# A nanobody against an Algoriphagus nuclear transport factor 2 family protein

The binder covers a patch made of the target's N-terminal tail, the helix that follows it and a neighboring strand. The target is a nuclear transport factor 2 family protein from Algoriphagus, and the binder is a nanobody.

Target sequence: MSMTEKEQILICEAKFLRAMASGDLALLDSLLDSRLVFHIPSGQFMTKEMDLENFRSVPMKMHQISSEEPIISVFEGVSIVSVVVHLNAEYSGKPVQGKFRHIRIWKKSRENAWKVIGGSGIMLQ

Starting binder: QVKLEESGGGSVQAGGSLRLSCAASGHKLSSLDWGWFRQVPGKEREGVARIESRGDDTWYADSVRDRFTISQDNAKNTVYLQMNSLKLEDTAIYYCTLFYDIDEDSNIFRFVWGQGTQVTVSS

Predicted starting complex, target first:
Amino acid sequence: MSMTEKEQILICEAKFLRAMASGDLALLDSLLDSRLVFHIPSGQFMTKEMDLENFRSVPMKMHQISSEEPIISVFEGVSIVSVVVHLNAEYSGKPVQGKFRHIRIWKKSRENAWKVIGGSGIMLQ
Amino acid sequence: QVKLEESGGGSVQAGGSLRLSCAASGHKLSSLDWGWFRQVPGKEREGVARIESRGDDTWYADSVRDRFTISQDNAKNTVYLQMNSLKLEDTAIYYCTLFYDIDEDSNIFRFVWGQGTQVTVSS
């Protein structure tokens, strides 16, 4: 008996937030597709390798990351998530604080594991 | 935003029954998928039951199968959890949950939690 796809995505979103909050690189690696296309709020393009390297090389220190309840659209084996994230962090001693809206695109692999294949974020006022 | 309000929790002796209710308010609601989760102190929340609004399709955790029944009343935007043959291990905070269509028939869903209601089963 399996959960619905939108319930599976809810669990995946919780795992993703936890990986970000704790700096769990192995969990993050498991949730990202190798062909990931992602843009940060500045508009800069990021690959999976670049994203993981940012976590590895860390000048980023996460004080708090949390999310508002998500909006989830599911298409057969694909999901688009819109979520608002509250971030309180430091990058190279400078505060990074704000409210961001992210789109994340999840795709179910042949192994029935969901992975992020794309996304973008914008800063909210 | 949709708000969920649970009721019907309380204390009961092992072998007894309780019926939980959860009502959704605040918006025109369609395509509702209801669920119940529970949390024992010190443990992660676990799914208990769910029901899809468009059919009779239900799911139950193995630990509650054949003892708990989820049902819905579309006219009242309400979900129920009938809990029979209650056991000590059923003691937990019970949360109703809802995926609802944010714009009538859009198939774009928001997920919300209720505040929780305590169920205590004693010997």
């Amino acid at each position: 008996m399996s959960m619905t796809e939108k319930e599976q995505i809810l669990i995946c979103e919780a795992k993703f937030l936890r990986a970000m909050a704790s700096g769990d690189l192995a969990l993050l690696d498991s949730l990202l597709d190798s062909r990931l296309v992602f843009h940060i709020p500045s508009g800069q393009f990021m690959t999976k390798e670049m994203d993981l390297e940012n976590f590895r090389s860390v000048p980023m220190k996460m004080h708090q990351i949390s999310s508002e309840e998500p909006i989830i659209s599911v298409f057969e084996g694909v999901s688009i998530v819109s979520v608002v994230v509250h971030l309180n962090a430091e990058y190279s001693g400078k505060p990074v604080q704000g409210k961001f809206r992210h789109i994340r695109i999840w795709k179910k692999s042949r192994e029935n594991a969901w992975k992020v294949i794309g996304g973008s974020g914008i800063m909210l006022q | 935003q949709v708000k969920l309000e649970e009721s019907g929790g309380g204390s009961v002796q092992a072998g007894g029954s309780l019926r939980l209710s959860c009502a959704a308010s605040g918006h025109k609601l369609s395509s509702l998928d209801w669920g119940w989760f529970r949390q024992v102190p010190g443990k992660e929340r676990e799914g208990v039951a769910r029901i899809e609004s468009r059919g009779d399709d239900t799911w139950y955790a193995d630990s509650v199968r054949d003892r708990f029944t989820i049902s819905q009343d579309n006219a009242k935007n309400t979900v129920y959890l009938q809990m029979n043959s209650l056991k000590l291990e059923d003691t937990a905070i019970y949360y109703c949950t809802l995926f609802y269509d944010i714009d009538e028939d859009s198939n774009i869903f928001r997920f919300v939690w209720g505040q929780g209601t305590q169920v205590t089963v004693s010997s």

All structures and outcomes here are computed predictions, plausible but untested by experiment. Residues are numbered sequentially along each chain, not by an antibody scheme. Each round changes the reference, meaning the best binder so far.

## CDR3 and the target's strand

Q: Would swapping the reference for a variant with glutamine in place of Arg50, leucine in place of Asn107 and phenylalanine in place of Arg110 improve our hit?

A: No, a setback is predicted. In the reference, Arg50 of CDR2 forms a salt bridge with target Glu7 and a hydrogen bond to the backbone of target Ser2. In CDR3, Asn107 grazes target Ser73 and Arg110 rests on target Ile71. The variant has no reliable pose. Losing the salt bridge may hurt, but this round cannot separate the three changes.

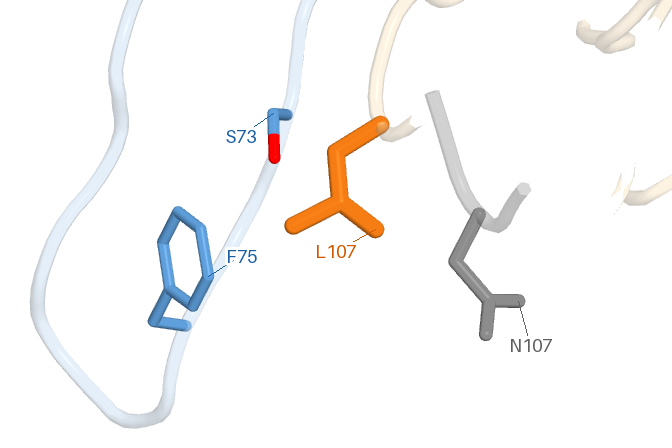
Leucine in place of Asn107 near target Ser73 and Phe75, with the old side chain gray, the new one orange and target residues blue. Each close-up shows one of several predicted models, with close polar atoms joined by dashes; only those that persist from model to model count as bonds in the text.

Q: Does isoleucine in place of Phe109 confer improved recognition of the target?

A: No, predicted recognition worsens. Phe109 lies against target Lys6 while its backbone hydrogen-bonds to that of target Ile72. The variant cannot be placed with confidence, perhaps because a shorter, branched side chain covers the lysine's hydrocarbon stem less well.

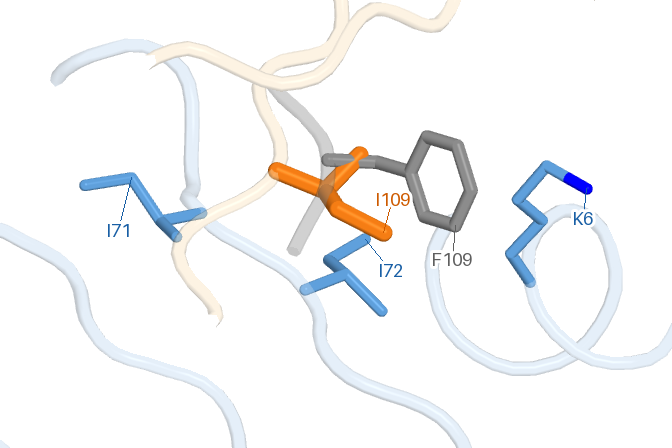
Isoleucine in place of Phe109, beside target Lys6, Ile71 and Ile72.

Q: Is the variant with tyrosine in place of Phe99 worse at binding than the reference?

A: Yes, it is predicted to be worse. Phe99, in CDR3, nestles against target Lys6, Glu7 and Ile72, where helix meets strand. Tyrosine yields no dependable pose, so there may be little room for its hydroxyl.

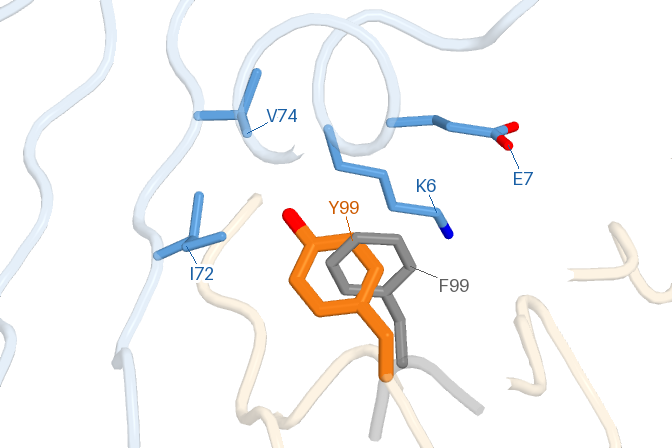
Tyrosine in place of Phe99, with target Lys6, Glu7, Ile72 and Val74.

Q: Can I order tyrosine in place of Phe109 without worrying about losing binding?

A: Yes, binding is expected to improve, and this becomes the reference. Tyr109 keeps the contact with target Lys6 and the backbone bond to Ile72, and also reaches target Val74.

Elsewhere, the binder's framework joins in: Phe37 meets target Glu7 and Ile11, and Glu44 meets target Lys15. Binder Asp33, Ile102 and Val112 lose their packing against target Lys6, Ile71 and Glu69, respectively. The benefit may come partly from this broader hold on the helix.

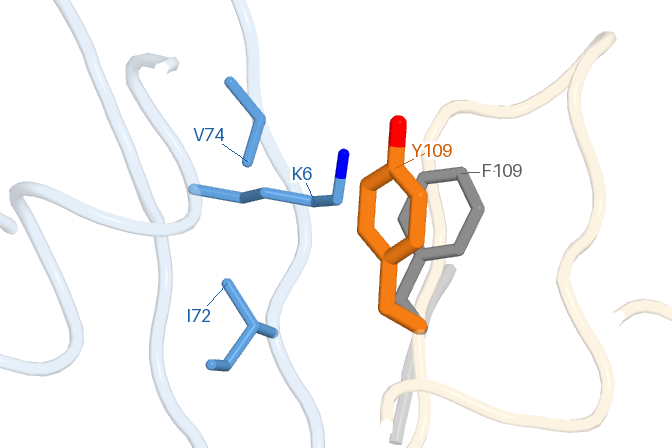
Tyrosine in place of Phe109, beside target Lys6, Ile72 and Val74.

Q: Would moving to phenylalanine in place of Arg110 improve our hit?

A: No, the prediction is a large setback. Arg110 leans on target Ile71, and without it no credible pose emerges. A ring might seem suited to isoleucine, but arginine may fit better by offering a nonpolar stem while its charged tip stays in water.

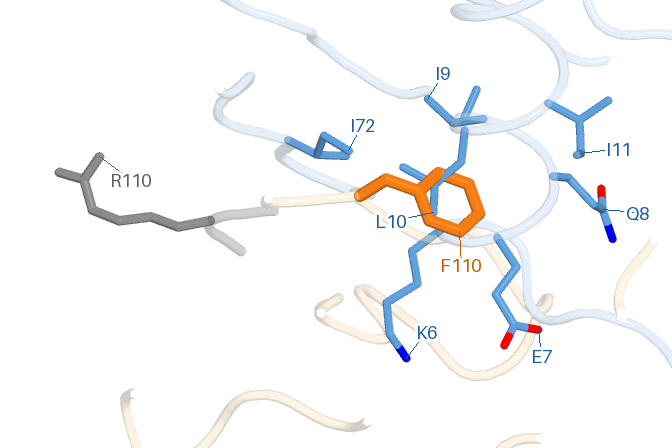
Phenylalanine in place of Arg110, with target Lys6 through Ile11 and Ile72.

## The loops around the contact patch

Q: Do phenylalanine in place of Leu29, threonine in place of Ser31 and glycine in place of Asp56 confer improved recognition?

A: Yes, predicted recognition improves, and all three enter the reference. None of these CDR1 and CDR2 positions touches the target steadily, before or after. Contacts therefore do not explain the gain, and no single change can take the credit.

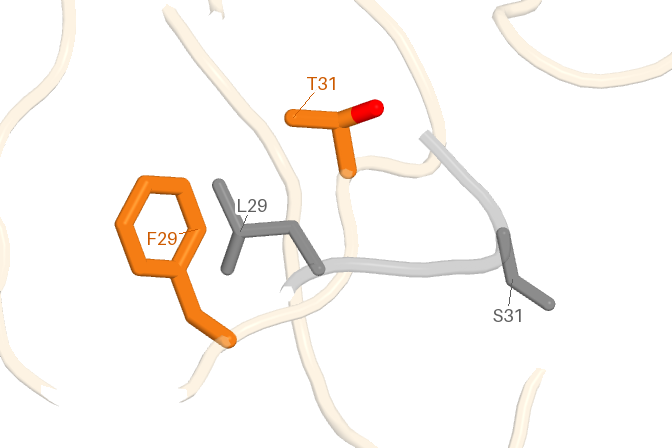
Phenylalanine in place of Leu29 and threonine in place of Ser31, with no target residue near enough to draw.

## Where helix and strand meet

Q: Is the variant with tryptophan in place of Tyr109 worse at binding than the reference?

A: Yes, modelled binding is worse. The pose shifts, taking position 109 away from target Lys6, Val74 and Ile72. Tryptophan instead lies against target Leu10, Glu13, Ala14 and Leu17, with its backbone bonded to target Ser67. Binder Arg110 also loses target Ile71. The larger ring may not fit the original site.

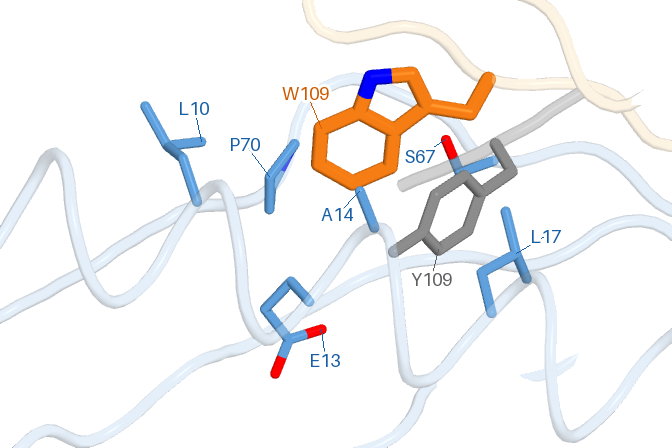
Tryptophan in place of Tyr109, with target Leu10, Glu13, Ala14, Leu17 and Ser67.

Q: Can I order glutamine in place of Tyr109 without risking binding?

A: No, predicted binding drops sharply. No trustworthy pose remains. Glutamine offers a polar tip but no ring, which suggests that polarity alone cannot replace tyrosine against target Lys6 and Val74.

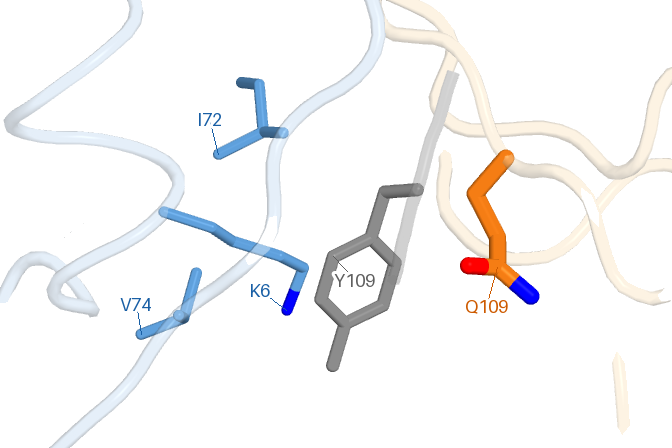
Glutamine in place of Tyr109, beside target Lys6, Ile72 and Val74.

Q: Would a variant with histidine in place of Arg50, glutamine in place of Trp59 and leucine in place of Tyr109 improve our hit?

A: No, it is computed to be a major setback. The changes remove the arginine paired with target Glu7, the ring on target Ser2 and the ring against target Lys6 and Val74. The variant's placement is uncertain, and any of these losses could contribute.

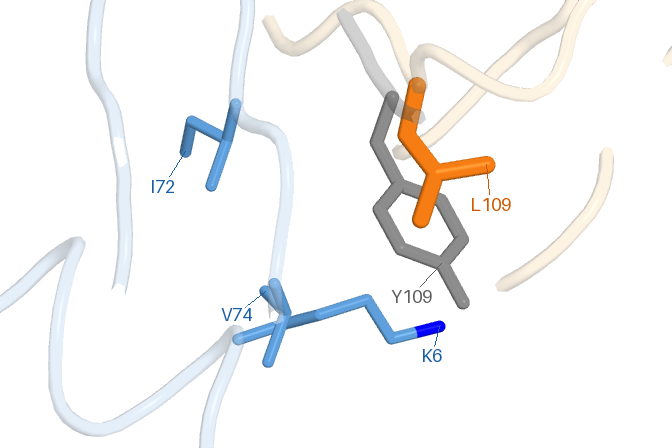
Leucine in place of Tyr109, beside target Lys6, Ile72 and Val74.

## CDR3 and the target's helix

Q: Does proline in place of Asp101 confer improved recognition?

A: No, predicted recognition worsens greatly. Neither residue holds a steady contact with the target, so contacts offer no explanation. Proline restricts the backbone and lacks an amide hydrogen, which might distort CDR3.

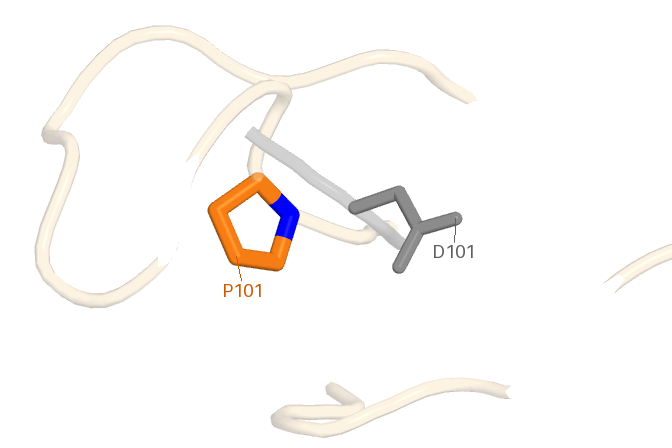
Proline in place of Asp101, with no target residue near enough to draw.

Q: Is the variant with tyrosine in place of Thr97 worse at binding than the reference?

A: Yes, far worse in the prediction. Thr97 sits against target Leu10, whereas tyrosine gives up that contact and hydrogen-bonds to target Glu7. The new bond apparently cannot make up for the lost packing or the added bulk at the base of CDR3.

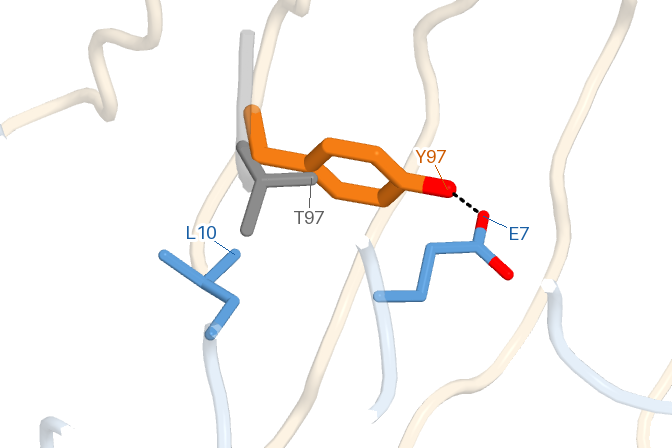
Tyrosine in place of Thr97, with target Glu7 and Leu10.

## The aromatic residues of CDR3

Q: Can I order phenylalanine in place of Tyr109 without worrying about losing binding?

A: No, binding is expected to fall steeply. Removing just the hydroxyl from the ring beside target Lys6 and Val74 leaves no reliable pose. That hydroxyl seems to matter, although no hydrogen bond from it to the target is evident. The starting binder does dock with phenylalanine here, so the effect may depend on the other changes now carried.

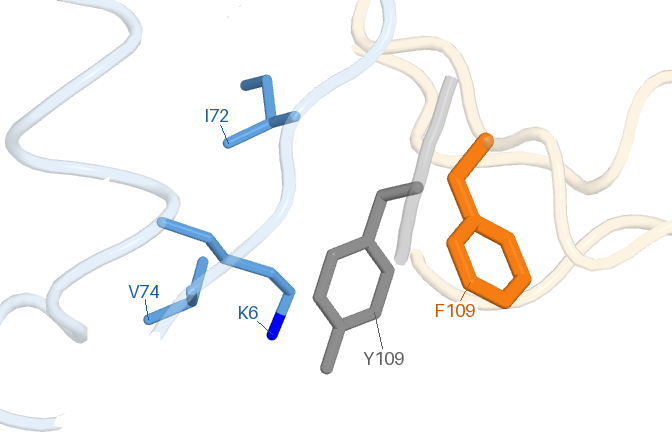
Phenylalanine in place of Tyr109, beside target Lys6, Ile72 and Val74.

Q: Would switching to lysine in place of Tyr109 improve our hit?

A: No, a large setback is predicted. The binder finds no convincing position. Lysine lacks the ring and would bring positive charge to a site beside target Lys6, and either could be costly.

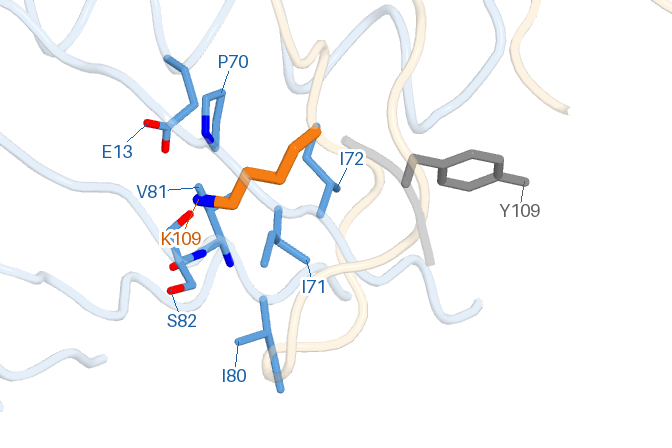
Lysine in place of Tyr109, with target residues including Glu13, Pro70, Ile71 and Ile72.

Q: Do asparagine in place of Thr31, aspartate in place of Phe99 and aspartate in place of Asn107 confer improved recognition?

A: No, modelled recognition is much worse. Phe99 covers target Lys6, Glu7 and Leu10 in the reference. Aspartate forms a salt bridge with that lysine, but loses the leucine and puts like charge near the glutamate. Position 107 keeps its backbone bond to target Val74 but no longer packs there, and position 31 still has no steady contact.

Binder Phe111 gains contact with target Lys6, while binder Arg50 comes close to that same positive residue. Repulsion and lost packing are plausible causes, though the changes are not separated here.

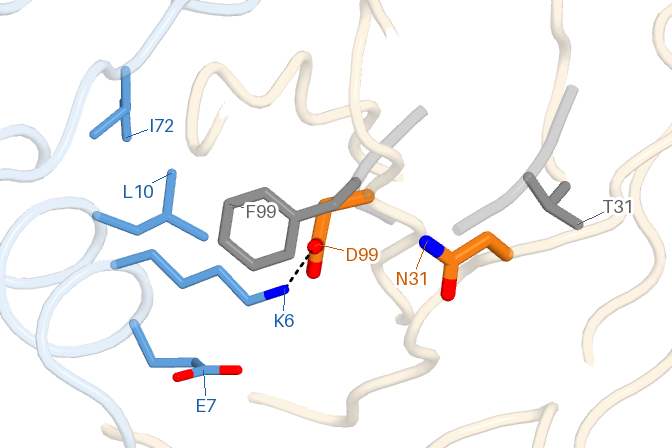
Aspartate in place of Phe99 and asparagine in place of Thr31, with target Lys6, Glu7, Leu10 and Ile72.

Q: Is the variant with tyrosine in place of Phe111 worse at binding than the reference?

A: No, it is predicted to be better, and it becomes the reference. Both rings touch target Leu10, Pro70 and Ile72, and the backbone bond to Pro70 persists. The gains lie elsewhere: binder Asp33 packs against target Lys6, Ile108 against target Ser73, and Tyr109 against target Ile72. This suggests that the loop seats more closely.

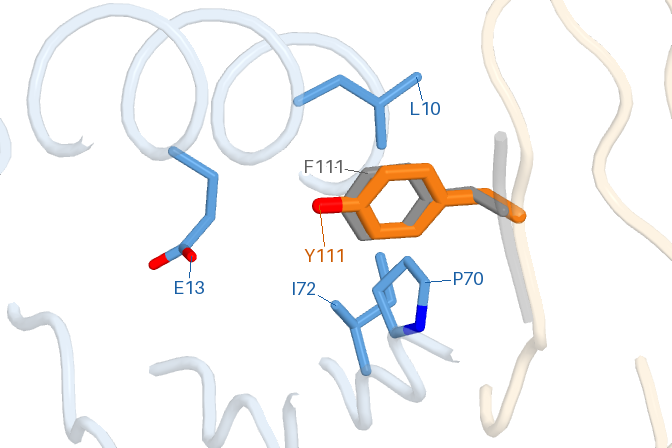
Tyrosine in place of Phe111, with target Leu10, Glu13, Pro70 and Ile72.

Q: Can I order aspartate in place of Phe99 on its own without losing binding?

A: No, predicted binding drops heavily. Without the ring over target Lys6, Glu7 and Leu10, there is no dependable pose. This change is damaging by itself, probably because it trades nonpolar cover for a negative charge next to a glutamate.

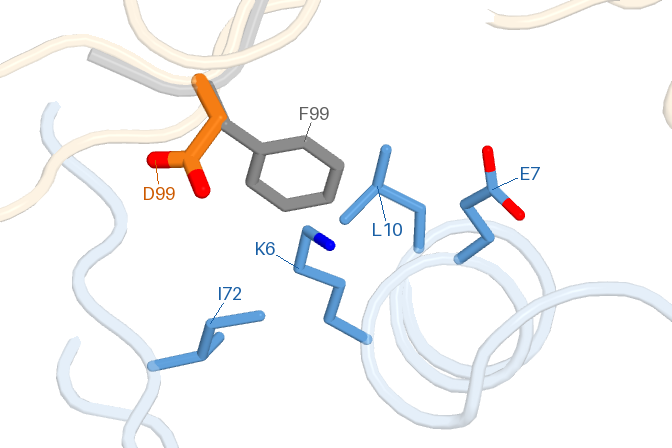
Aspartate in place of Phe99, with target Lys6, Glu7, Leu10 and Ile72.

## The whole interface

The best design has phenylalanine in place of Leu29, threonine in place of Ser31, glycine in place of Asp56, and tyrosine in place of both Phe109 and Phe111. It is predicted to be far better than the start, with a confidently modelled interface.

Final binder: QVKLEESGGGSVQAGGSLRLSCAASGHKFSTLDWGWFRQVPGKEREGVARIESRGGDTWYADSVRDRFTISQDNAKNTVYLQMNSLKLEDTAIYYCTLFYDIDEDSNIYRYVWGQGTQVTVSS

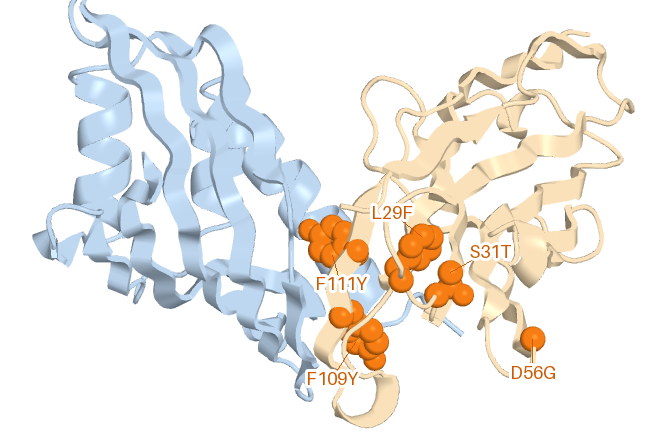
The final complex, with the target pale blue, the binder pale orange and side chains that differ from the start as orange spheres.

Along the target's strand and the loop leading into it, the predictions favor backbone pairing of binder Asn107, Tyr109 and Tyr111 with target Val74, Ile72 and Pro70. Tyrosine beats every alternative tried at 109 and beats phenylalanine at 111, while arginine is preferred to phenylalanine at 110.

On the helix, they favor phenylalanine at binder position 99 and compact threonine at 97, both against target Leu10, with framework Phe37 and Trp113 adding cover. Binder Asp33, Arg50 and Glu44 supply opposite charges for target Lys6, Glu7 and Arg18, and binder Trp59 holds the target's tail, though none of these is tested alone.

The predictions argue against aspartate or tyrosine at binder position 99, a bulky ring at 97, proline at 101 and giving up the tyrosine at 109.